Designing a nanobody against a bacterial regulatory protein

The target is a bacterial regulatory protein with the sequence: MKKWSVDEGNCSISYTLSVAGGRWKWLILYKLFKNKVMRYGELKRNLPSITHKMLSQVLSELRNDELIERIDYAQVPPKVEYRLNERGNSLIPILELMAQWGRENRLSEILENGSNDNLV

The starting nanobody, numbered sequentially along its chain, is: QVQLQESGGGLVQAGGSLRLSCAASGRTDDILLMGWFRQAPGKEREFVAAIFLGSDNTKYVDSVKGRFTISRDNSKNTVYLEMNSLKPEDTAVYYCGAAHDYDDDLLGPKFKYYWGQGTQVTVSS

Predicted complex (target, then binder):
């Protein structure tokens, strides 16, 4: 998968986007934070819109950028799990701020559209 | 489950003031927002004011800006609506509402909403 392309220099924001940018990377990192450790099938079920090809690709990229680790228990039947490593965990405060902003702004839009949204 | 209990409604003359209270109980840990809606006879329920419990950011419908103030106590489980310069047009049943982060799916977060039973505010001319 291509890294995030930023047309201007190597500013600090551009670096962060190059390793964690894109919708699927942030979502997978957050799912691993909330659930501590997940198998491939659990990730797929928790992200029903992602394709198997994209999930495999994003997991490979996150591993290559040293944000997650793949734990192979080397057993029969096979058991493989994914979790955040220390570098991946260091991104979580940023994700929590993004989530806070998203929650507040989505609710604000709902409130501004009035009660027609069936707030039940 | 979250339960909301309003108090403070009543009858007041135009130009007067009232203070509404809403106490939340039950599973309050993940309440994102508490606020007030109102419904006049024959009309749809409309948004009045809200406060985000994480940030203390507030929102108001334009018709009450400068007259109504939403606030909360330090426990974050009780919110107040201070209503000043009341007009007959403010007459309605006022409902406390809360939005809860029910589903933590970042692909499409869903909110769960809870409502109080309502308190009548009547502003006579």

All structures and outcomes here are computed predictions, and none has been checked by experiment.

1. F111A, in CDR3, is predicted to be damaging. It trades an aromatic ring for a methyl group, but neither the starting design nor this candidate can be placed reliably on the target, so contacts offer no explanation. The starting sequence remains the working design.

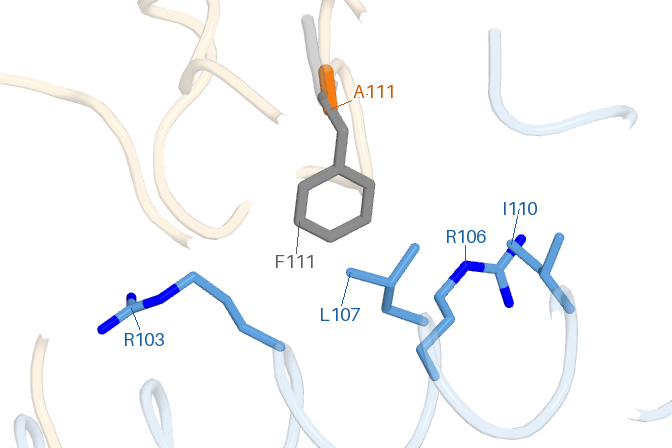
F111A near target R103, R106, L107 and I110, with the old side chain gray, the new one orange and target residues blue. In every panel, a dashed line is a polar contact in that particular model; some don't hold up in repeat predictions, and the text doesn't count them.

2. F52H, in CDR2, is expected to give a weaker binder. The new ring is smaller and more polar, though the binding mode is too uncertain to show why that matters. F52 stays.

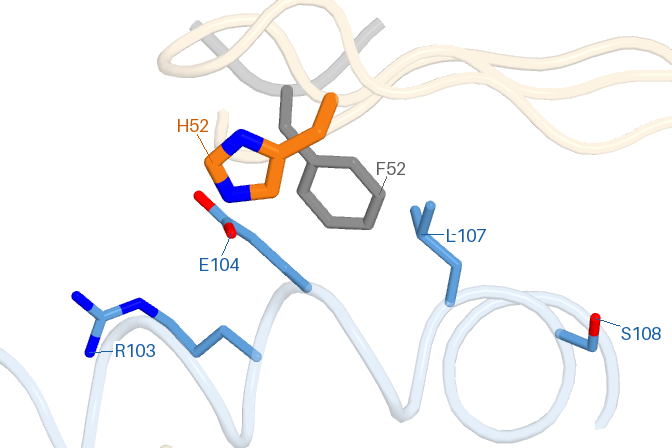
F52H with target R103, E104, L107 and S108.

3. With K59T, also in CDR2, predicted affinity decreases. A long, positively charged side chain becomes short and neutral. There is still no dependable model of the complex, and K59 is kept.

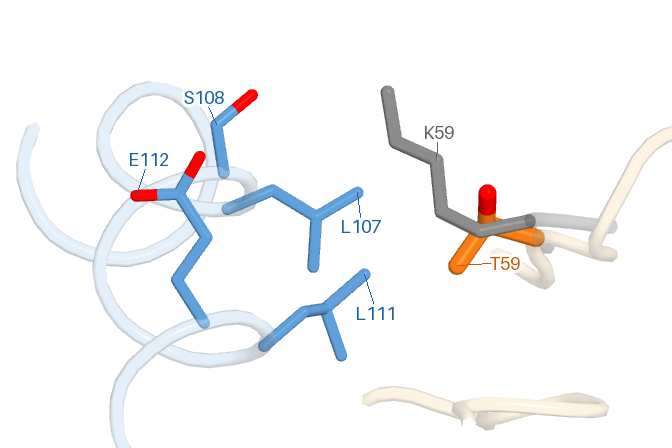
K59T beside target L107, S108, L111 and E112.

4. N57D is predicted to destabilize the complex. It adds a negative charge to CDR2 with little change in shape, but the nanobody's position remains unresolved. The mutation is dropped.

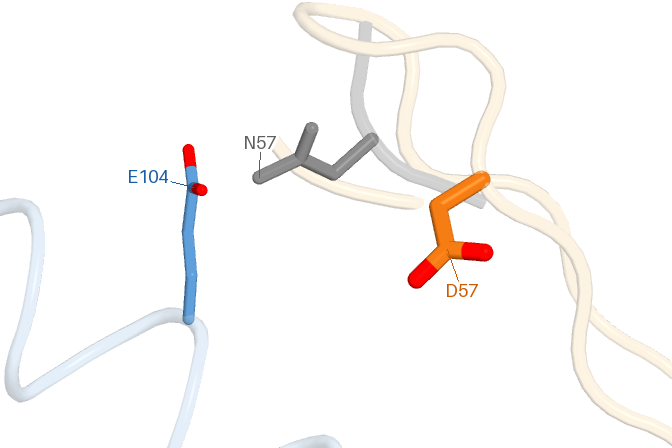
N57D and target E104.

5. F111P is expected to weaken binding. Like alanine, proline removes this CDR3 aromatic ring, and it also constrains the backbone. No reliable contacts are available to explain the result, and F111 stays.

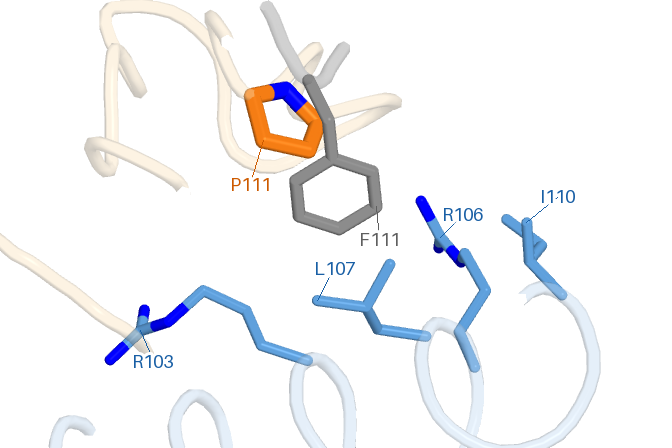
F111P with target R103, R106, L107 and I110.

6. G108W, in CDR3, is predicted to be advantageous. A credible binding mode now appears, with the tryptophan resting against target L27, Y30, K31 and L47. Its broad ring probably covers these hydrophobic groups and the lysine's carbon chain, which glycine has no side chain to reach. This candidate becomes the working design.

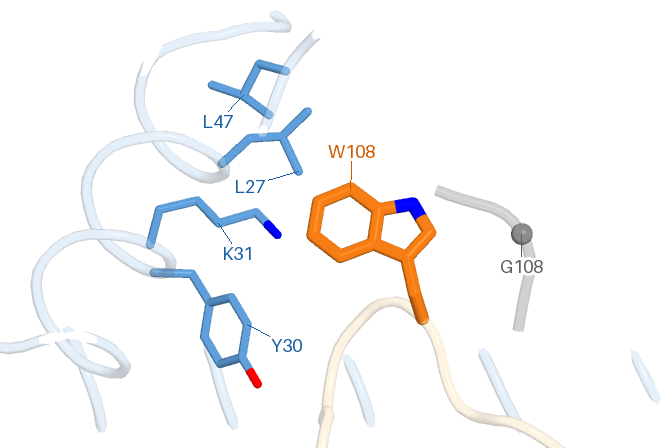
G108W among target L27, Y30, K31 and L47, with the old binder laid onto the new pose.

7. G54S, in CDR2, is predicted to be tolerated, with essentially no change. Glycine and serine both only graze target Q100, so the added hydroxyl seems to contribute little here. The working design keeps G54.

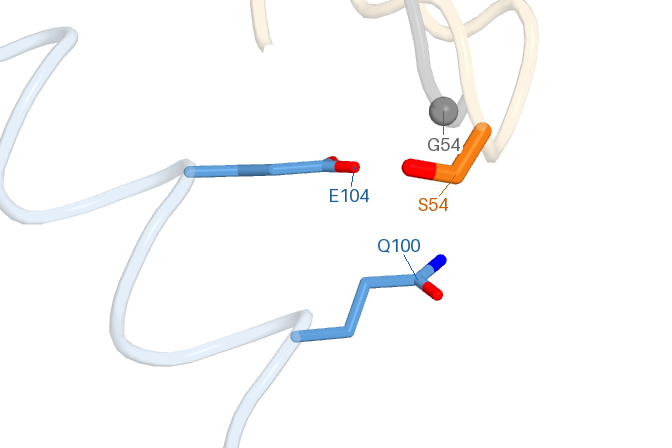
G54S near target Q100 and E104.

8. Combining G54S with the CDR3 mutations D101E and L107G is expected to give a much stronger binder. The nanobody shifts, and its S54 now hydrogen-bonds to target Q100. The longer E101 preserves the aspartate's salt bridge to target R103 and also lies against that residue. Binder L107 had leaned on target L27 and Y30, whereas the glycine only brushes Y30, K31 and K34.

Elsewhere, binder L32 gains packing with target R103, and binder A99 with target L107. The backbone hydrogen bond of binder L106 moves from target Y30 to K31, while its packing with Y30 and the salt bridge from binder D105 to target K34 are lost. Glycine may let the loop settle more favorably, but no single mutation can be credited, and G54S alone made little difference. All three are carried forward.

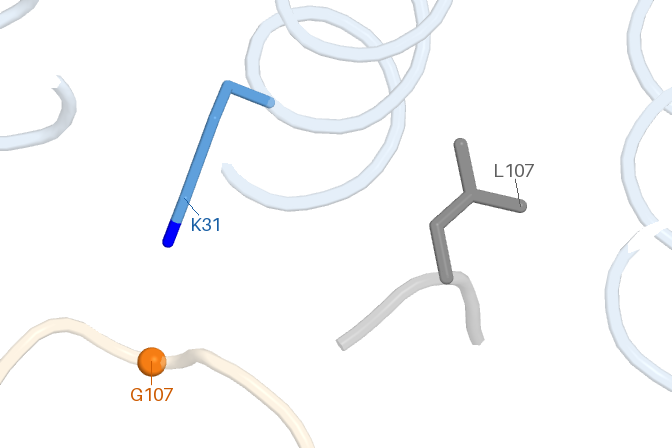
L107G beside target K31, with the old binder laid onto the new pose.

9. Together, L32V and L33G in CDR1 and S55D in CDR2 are predicted to be severely damaging. The candidate no longer docks convincingly. In the working design, both leucines contact target L107, L32 also meets target R103, and S55 hydrogen-bonds to target E104. Shortening the leucines could strip away hydrophobic packing, and aspartate could repel the glutamate, but these effects cannot be separated. None of the mutations is retained.

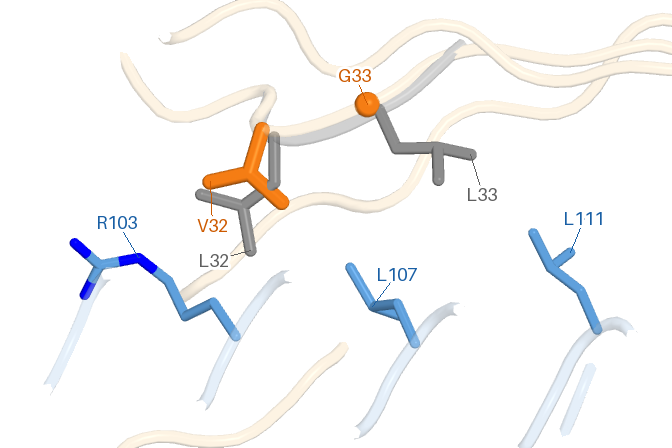
L32V and L33G near target R103, L107 and L111, with the variant laid onto the earlier design's pose.

10. With H100Q, in CDR3, predicted affinity increases. Neither residue touches the target consistently, so the effect is presumably indirect. Binder L33 moves from target L107 to L111, and binder K59 stops packing against target E112, though these changes do not clearly explain the gain. Q100 joins the working design.

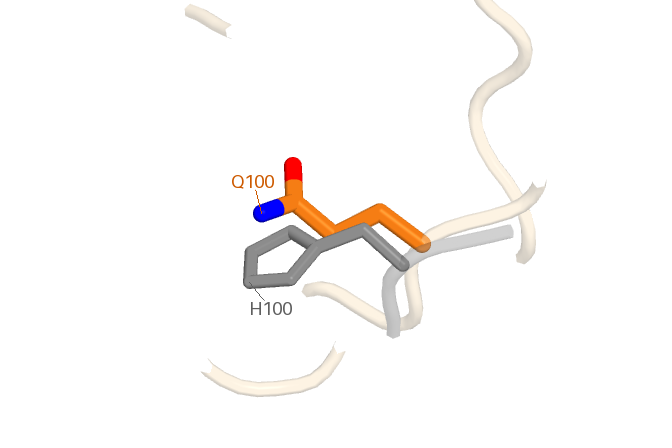
H100Q, with no target residue close enough to be drawn.

11. W108Y, in CDR3, is predicted to destabilize the complex greatly. The tryptophan lay against target L27, Y30, K31 and L47 and hydrogen-bonded to the backbone of target N46. Tyrosine replaces all of this with a hydrogen bond to target S49. Binder L106 also loses its bond to target K31, and binder P109 leaves target Y30. New packing of binder F111 with target I110 and binder Y113 with target L107 does not compensate. The smaller ring apparently cannot anchor the loop as well, so W108 stays.

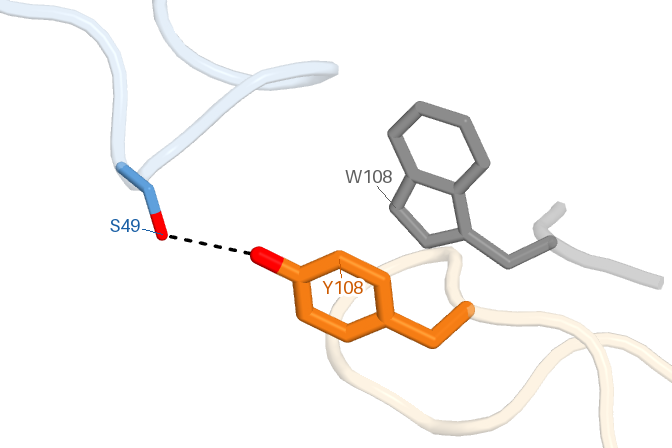
W108Y and target S49, with the old binder laid onto the new pose.

12. L32F in CDR1, with W108F and Y113F in CDR3, is expected to give a far weaker binder. In a shifted complex, binder F32 keeps target R103 but exchanges L107 for I110. F108 meets only target R23 and L27 and cannot make the tryptophan's hydrogen bond. F113 contacts target G114 in place of N118 and L119.

Binder L33 returns from target L111 to L107, binder A99 loses target L107, and the salt bridge from binder K59 to target E112 breaks. Given the tyrosine result, losing W108 is a plausible cause, but the three mutations share the outcome. All are discarded.

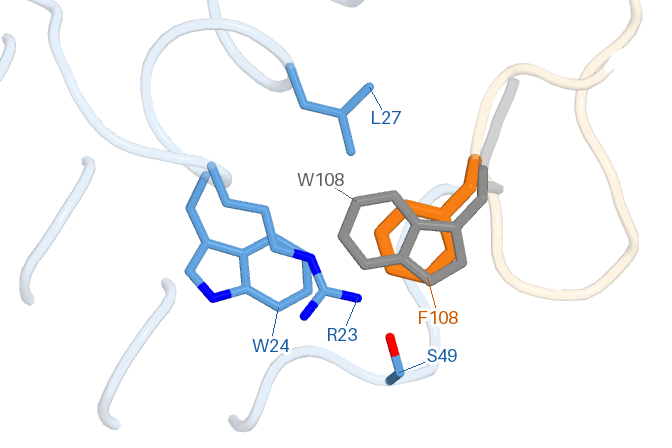
W108F with target R23, W24, L27 and S49, with the old binder laid onto the new pose.

13. Predicted affinity decreases with Y113A, in CDR3. The tyrosine rested on N118 and L119 in the target's C-terminal tail, while alanine makes no lasting contact. Binder W115 also loses target L119, and binder E101 loses its packing with target R103, although binder L33 regains target L107. A large ring seems to help hold the tail, and Y113 is kept.

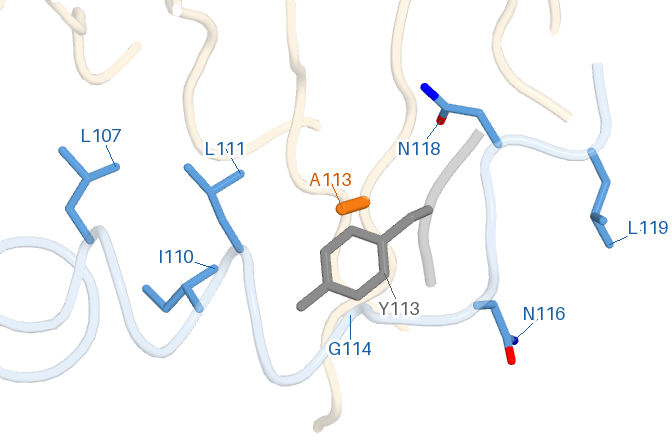
Y113A near target L107, I110, L111, G114, N116, N118 and L119.

14. A99G, in CDR3, is predicted to be highly damaging. The alanine's methyl group touched target L107, and glycine has no stable contact. Also lost are the packing of binder L32 with target L107, that of binder Y113 with target L119, and the salt bridge from binder K59 to target E112. A small cavity or a more flexible loop could account for such widespread loosening. A99 stays.

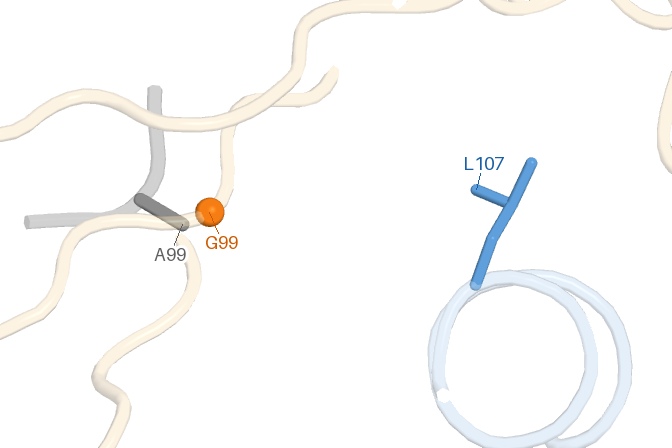
A99G beside target L107.

15. L106E, in CDR3, is expected to make a weaker binder. The backbone hydrogen bond to target K31 survives, but the leucine's contact with target P48 disappears. A charged side chain is probably a poorer partner for the nonpolar proline ring. L106 is retained.

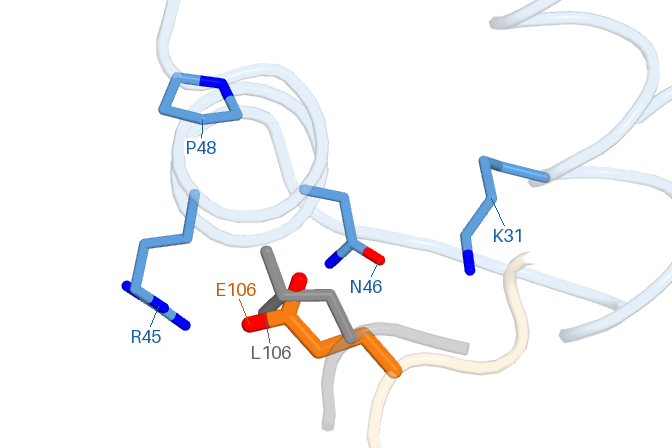
L106E with target K31, R45, N46 and P48.

The best design is candidate 10, carrying G54S, H100Q, D101E, L107G and G108W. It is predicted to bind far better than the start, with moderate confidence in its modelled interface. Its sequence is: QVQLQESGGGLVQAGGSLRLSCAASGRTDDILLMGWFRQAPGKEREFVAAIFLSSDNTKYVDSVKGRFTISRDNSKNTVYLEMNSLKPEDTAVYYCGAAQEYDDDLGWPKFKYYWGQGTQVTVSS

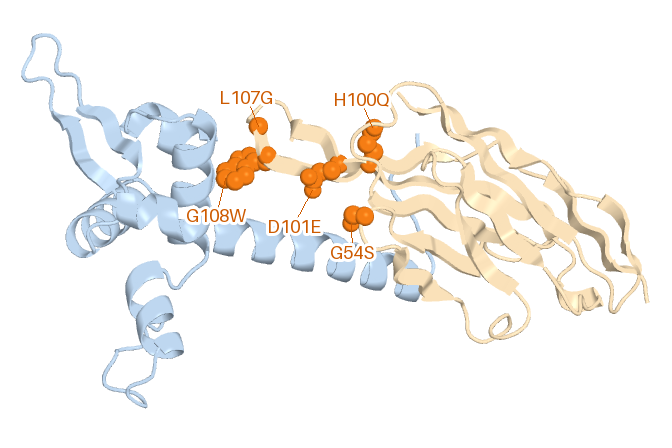
The whole final complex, with the target pale blue, the binder pale orange and side chains that differ from the start as orange spheres.

Against this target, the predictions favor a tryptophan at binder position 108, covering target L27, Y30, K31 and L47 and bonding to the N46 backbone. Nearby, they favor a hydrophobic leucine at binder position 106 for target P48. The target helix bearing R103, L107 and L111 is met by nonpolar side chains: binder A99, L32, L33, F52 and F111, and framework F37 and F47. Binder Y113 and W115 supply aromatic rings for the tail at target L119.

Polar partners complete the modelled interface. Binder E101 pairs with target R103, binder K59 pairs with target E112, and binder S55 and N57 hydrogen-bond to target E104. Glutamine is favored over histidine at binder position 100 for unclear reasons, while binder S54, E101 and G107 are supported only as a set.

The predictions argue against smaller rings at binder position 108, glycine at 99, alanine at 113 and glutamate at 106, and against shortening both CDR1 leucines while making position 55 acidic. They also disfavor the substitutions tried at binder F52, N57, K59 and F111, although that evidence comes from candidates without a reliable binding mode.